# Minibinder mutants against the eIF3 subunit M PCI domain

The target is the PCI domain of eukaryotic translation initiation factor 3 subunit M from Chaetomium globosum.

Target sequence: DDEDSYRYLIKAIATFGREDQDEITSEEAQKLSLKAVRLAISHPARFDFQDLRILPSVQALGDSHPVYSQLLDIFIEQDLEDYNDFKDEHEGWVEKEKLDNEKLQRKMRLLTFASLAASTPNREIPYANIAKALQIPSEEVEMWTIDVVRAKLVEGRLSQQQKVFLVHRTTY

Starting binder: NELEIQLEVELKYAKLRYKKAQRDAKIQMDAVRGEAAEEGGEEAEAEAERQIKEILQLVQNAYDEVEEYERLLAIARAQ

Structure prediction before any mutation:
């Protein structure tokens, strides 16, 4: 089971450094940490990265694999614009590493929507704001909004008459 | 020391949250100003001003978090 395998991987990574701090930067810790990062960012239904963020071996990737660390940080605390900047800064890297840009971009759009919803004071997000933040055509706004709600990142409803999304609850 | 390392990681993420808060705020303020300009009138401008203040408060909160971690880190390094 993919979820069980991921959980075992997280547990294994968590054991590095318990008795010998040098284990945190070992080749084995790097290998397992990279595998966990790749699995987490690529999984279509995984939107929470706190279990990776707290692992010392994953944080240590900042020194040994800074491009992977930068990508993970984007998924943890940044948005679609940062992902686009990352792709421009590291041309061809996503393809070289055999990561699926379409899956990563889709997840970044969903996370960006959730972030926009959480930071909207009057809980009404105009369609134009959604289109701009997600960098999508206006006619796709409703489709993406439905996807975000189905992913359980926000709760709310569309008002086609007012052309807004009415936020009821945010998870992220 | 372990506390210093922990605070450095938390500061890194606080700075990323602040950067994103600034970008989110820019998008929202542009939309609020655009809607007020389209509607027009004194009431529309007053509502836009109230919304912009709320948006900027979220940015300030994220900035305050960065400063708190910087202060804590400075204290930890002095020991």

All structures and outcomes here are computed predictions, untested by experiment.

## Along the first helix

Problem: The binder's Lys20 lies against target Gln78 and Asp79 and hydrogen-bonds to Ser115. Tighter or looser binding with asparagine in its place?

Solution: Looser, by prediction, so lysine stays. The mutant cannot be placed reliably on the target; asparagine may be too short to reach lysine's partners.

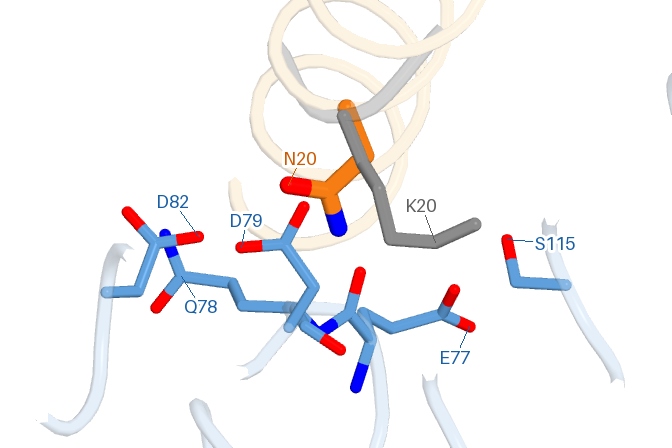
Asparagine (orange) in place of Lys20 (gray), overlaid on the earlier pose, with target Glu77, Gln78, Asp79 and Ser115 in blue. In every panel, a dashed line is a polar contact in that particular model; a bond that most other predictions lack is treated as absent in the text.

Problem: The binder's Ile5 has no steady target contact. With arginine there, how would it fare against the running best?

Solution: Likely better, and Arg5 is carried forward. It only grazes target Pro56, Gln59, Ala60 and Asp63, while binder Tyr13 loses contact with Gln59. Removing an exposed hydrophobic side chain may be what helps.

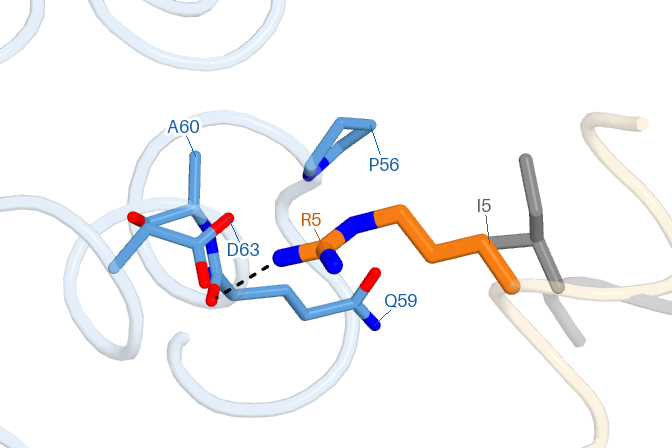
Arginine in place of Ile5, with target Pro56, Gln59, Ala60 and Asp63.

## Where the two helices approach the target's 119–133 stretch

Problem: The binder's Glu35, in the first helix, lacks a steady target partner. Does isoleucine there weaken binding, as my colleague thinks?

Solution: No, predicted binding is comparable, and Glu35 stays. Isoleucine finds no partner either.

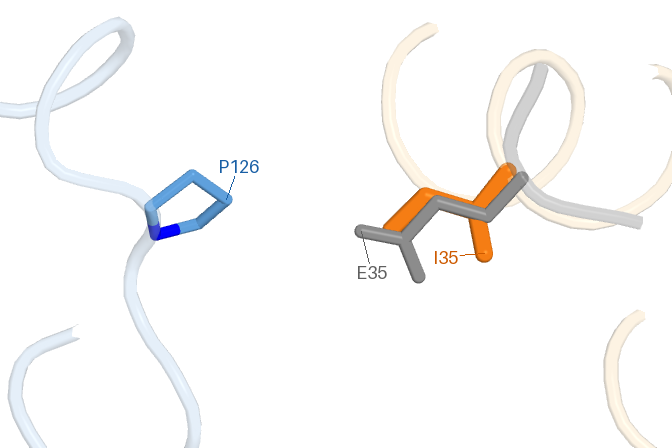
Isoleucine in place of Glu35, with target Pro126.

Problem: The binder's Ala46, in the second helix, makes no lasting target contact. Is a mutant with arginine there predicted to bind more strongly?

Solution: No, it appears comparable, so alanine remains. Even arginine seems too far away to engage the target.

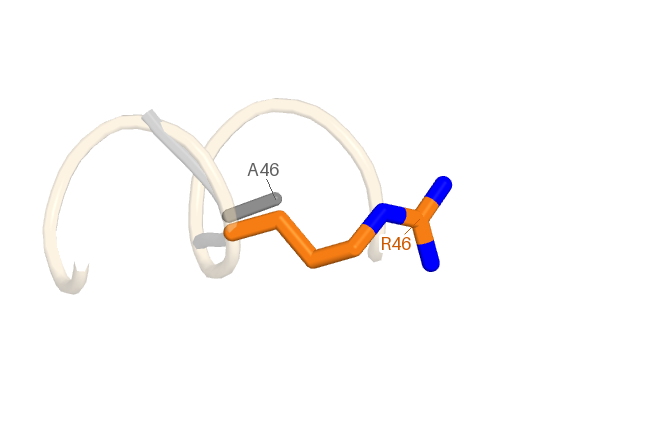
Arginine in place of Ala46, the old binder overlaid on the new pose, with no target residue close enough to draw.

Problem: The binder's Ala31, in the first helix, just brushes target Asn129. Is tyrosine in its place enhancing, neutral or detrimental for affinity?

Solution: Strongly enhancing, as modelled, and Tyr31 joins the running best. It rests on target Pro126, Ala128 and Asn129. Binder Ile27 also gains contact with target Lys132 and Ala133, and binder Asp24 with target Leu116. The ring probably covers a surface alanine cannot reach, helping seat the helix.

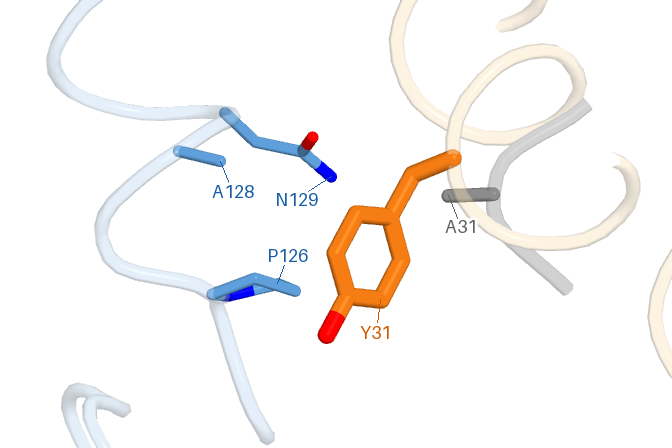
Tyrosine in place of Ala31, with target Pro126, Ala128 and Asn129.

Problem: The binder's Leu58, in the second helix, leans on target Ser119 and Pro121. Tighter or looser binding with phenylalanine there?

Solution: Neither, really, in the prediction, and leucine stays. Phenylalanine touches Ser119 but not Pro121. Binder Gln28 gains a hydrogen bond to target Ser119, and binder Asp30 a salt bridge to target Lys132, so the changes may cancel.

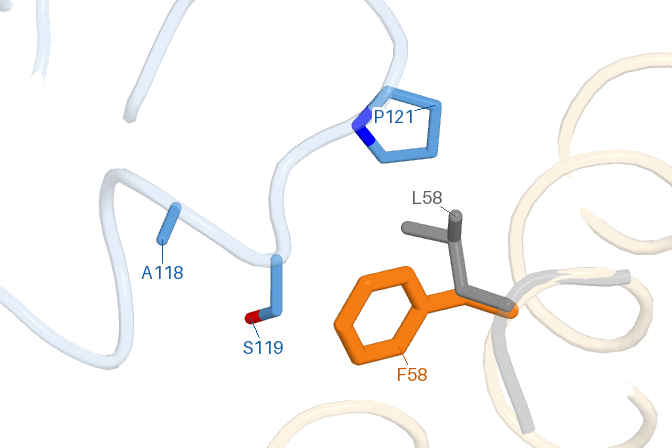
Phenylalanine in place of Leu58, with target Ala118, Ser119 and Pro121.

## The patch around target Gln59 and Asp73

Problem: In the running best, Arg5 hydrogen-bonds to target Gln59. Were the binder to carry alanine there, how would it fare?

Solution: Likely on par, and Arg5 is retained. Alanine makes no steady contact, and binder Lys20 trades target Asp79 for Glu77 and Ser115. Since alanine serves as well as arginine, the earlier gain probably owes more to losing isoleucine.

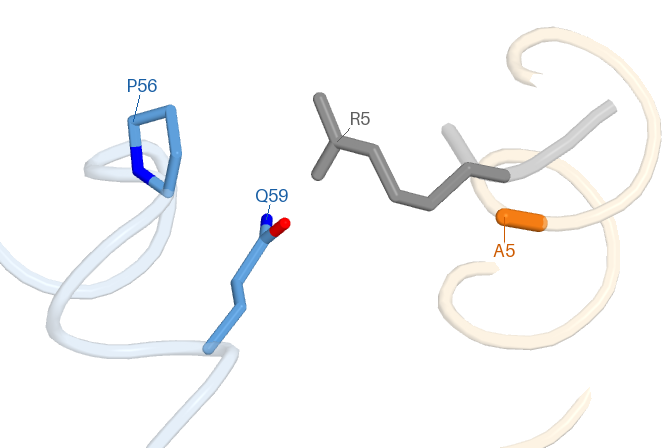
Alanine in place of Arg5, with target Pro56 and Gln59.

Problem: The binder's Val9 touches target Gln59. My colleague expects poorer binding with alanine in its place; is that so?

Solution: No, computed binding is comparable, and valine stays. Alanine still reaches Gln59, suggesting that the extra bulk adds little.

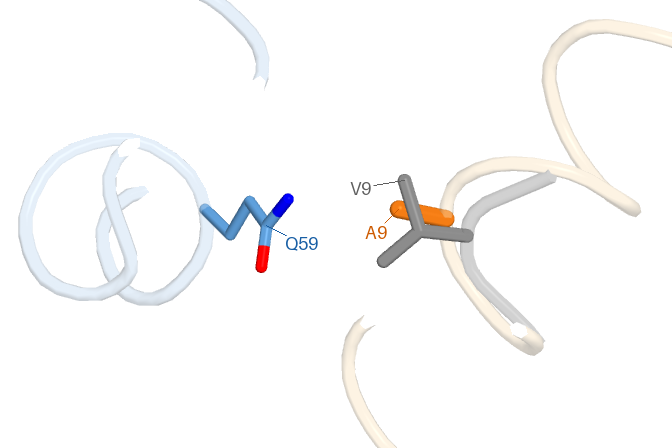
Alanine in place of Val9, with target Gln59.

Problem: The binder's Tyr13 nestles among target Arg53, Asp73, Ile76 and Glu77, hydrogen-bonding to Asp73. Is glutamate there predicted to strengthen binding?

Solution: No, predicted binding is far weaker, so tyrosine stays. No dependable bound arrangement emerges. The mutation probably sacrifices the ring's packing while putting a negative charge beside two acidic residues.

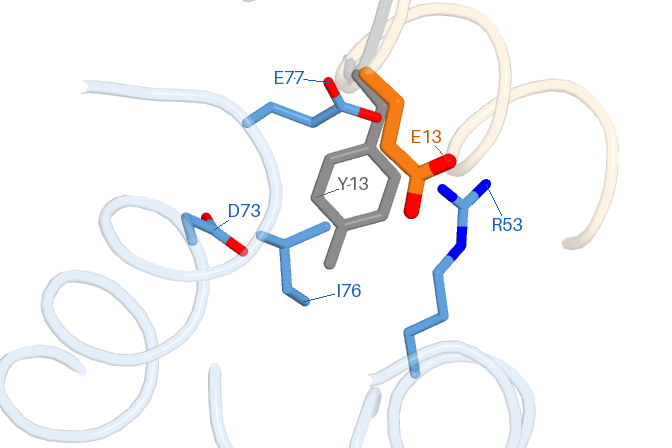
Glutamate in place of Tyr13, overlaid on the earlier pose, with target Arg53, Asp73, Ile76 and Glu77.

## The first helix from position 17 to 33

Problem: The binder's Arg23 forms salt bridges with target Asp79, Glu81 and Asp82. Is glutamine in its place enhancing, neutral or detrimental?

Solution: Detrimental to predicted affinity, and arginine remains. Glutamine offers only a hydrogen bond to Glu81. Losing positive charge at this acidic patch plausibly costs this design.

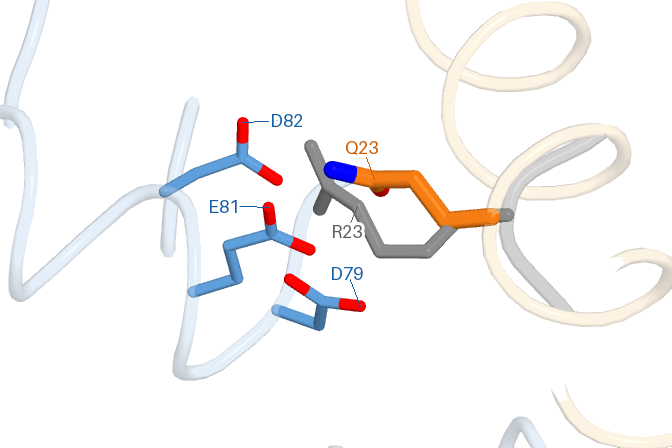
Glutamine in place of Arg23, with target Asp79, Glu81 and Asp82.

Problem: The binder's Tyr31 covers target Pro126, Ala128 and Asn129. Tighter or looser binding with arginine there?

Solution: Much looser, as computed, so Tyr31 is kept. Arginine touches only Pro126, and binder Asp24 loses its contact with target Leu116 and its hydrogen bond to Ser119. A flexible, charged chain seems a poor substitute for the ring.

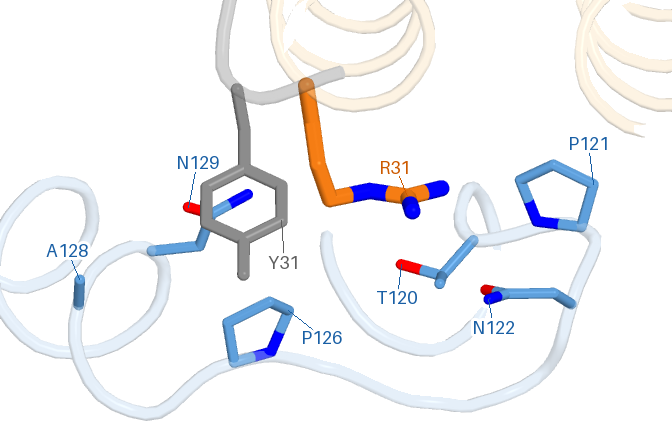
Arginine in place of Tyr31, with target Pro121, Pro126, Ala128 and Asn129.

Problem: The binder's Asp24 hydrogen-bonds to target Ser115 and Ser119, touches Leu116 and sits near the like-charged Asp79. How would a mutant with asparagine there fare against the running best?

Solution: Likely better, and Asn24 is carried forward. It keeps the hydrogen bonds and packing, probably while relieving repulsion from Asp79. Binder Lys20 also moves its salt bridge from target Asp79 to Glu77.

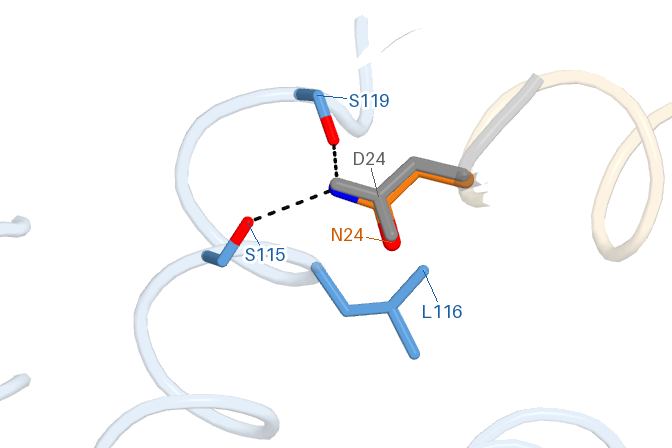
Asparagine in place of Asp24, with target Ser115, Leu116 and Ser119.

Problem: The binder's Arg33 has no steady hold on the target. Is my colleague right that tyrosine there weakens binding?

Solution: No, modelled binding is comparable, and Arg33 stays. Tyrosine also lacks a partner, so a ring here seemingly has nothing to cover.

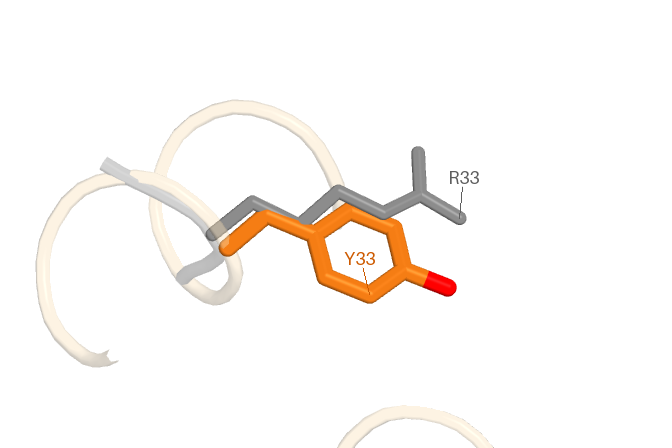
Tyrosine in place of Arg33, with no target residue close enough to draw.

Problem: The binder's Arg17 lies against target Glu77, forming a salt bridge. Is a mutant with asparagine there predicted to bind more strongly?

Solution: No, it appears comparable, so arginine remains. Asparagine still touches Glu77, and the salt bridge seems dispensable.

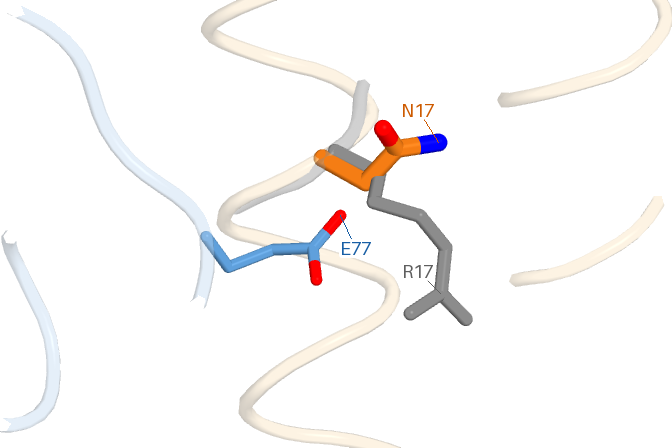
Asparagine in place of Arg17, with target Glu77.

Problem: The binder's Arg23 still pairs with target Asp79, Glu81 and Asp82. Is asparagine in its place enhancing, neutral or detrimental?

Solution: Neutral, by prediction, and Arg23 stays. Asparagine exchanges the salt bridges for a hydrogen bond to Asp79, so charge is not always needed here. Glutamine was tried with Asp24 still in the binder, which may have made a positive neighbour more valuable, but the contacts do not settle this.

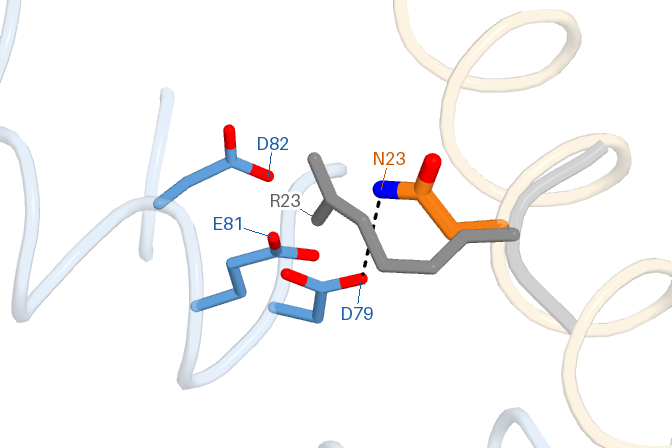
Asparagine in place of Arg23, with target Asp79, Glu81 and Asp82.

Problem: The binder's Asn24 hydrogen-bonds to target Ser115 and Ser119 and touches Leu116. Tighter or looser binding with phenylalanine there?

Solution: Neither is predicted, and Asn24 remains. Phenylalanine gives up the hydrogen bonds and sits against target Thr112, Ser115 and Leu116. That such different neutral residues fare alike suggests that avoiding negative charge matters most.

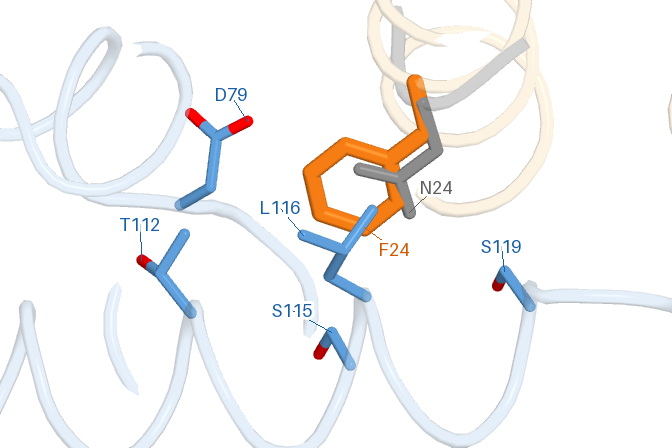
Phenylalanine in place of Asn24, with target Asp79, Thr112, Ser115, Leu116 and Ser119.

## The whole interface

The best design carries arginine in place of Ile5, asparagine in place of Asp24 and tyrosine in place of Ala31. It ranks far above the start, with a confidently predicted interface.

Final binder: NELERQLEVELKYAKLRYKKAQRNAKIQMDYVRGEAAEEGGEEAEAEAERQIKEILQLVQNAYDEVEEYERLLAIARAQ

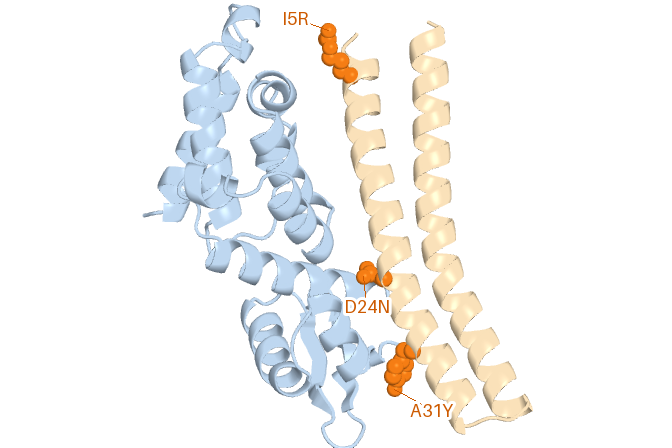
The final complex, target pale blue and binder pale orange, with side chains that differ from the start as orange spheres.

The predictions favor a first helix anchored by two aromatic residues: Tyr13 against target Arg53, Asp73, Ile76 and Glu77, and Tyr31 against target Pro126, Ala128 and Asn129. Between them, they favor a long, positive Lys20 near target Glu77 and an uncharged residue at binder position 24. Binder Arg23 suits the acidic patch, although asparagine matches it in the Asn24 design.

Binder position 5 accepts arginine or alanine, and positions 9, 17, 33, 35, 46 and 58 tolerate the mutations tried. The predictions argue against isoleucine at 5, asparagine at 20, glutamine at 23 (at least beside Asp24), aspartate at 24 and, most strongly, glutamate at 13 or arginine at 31.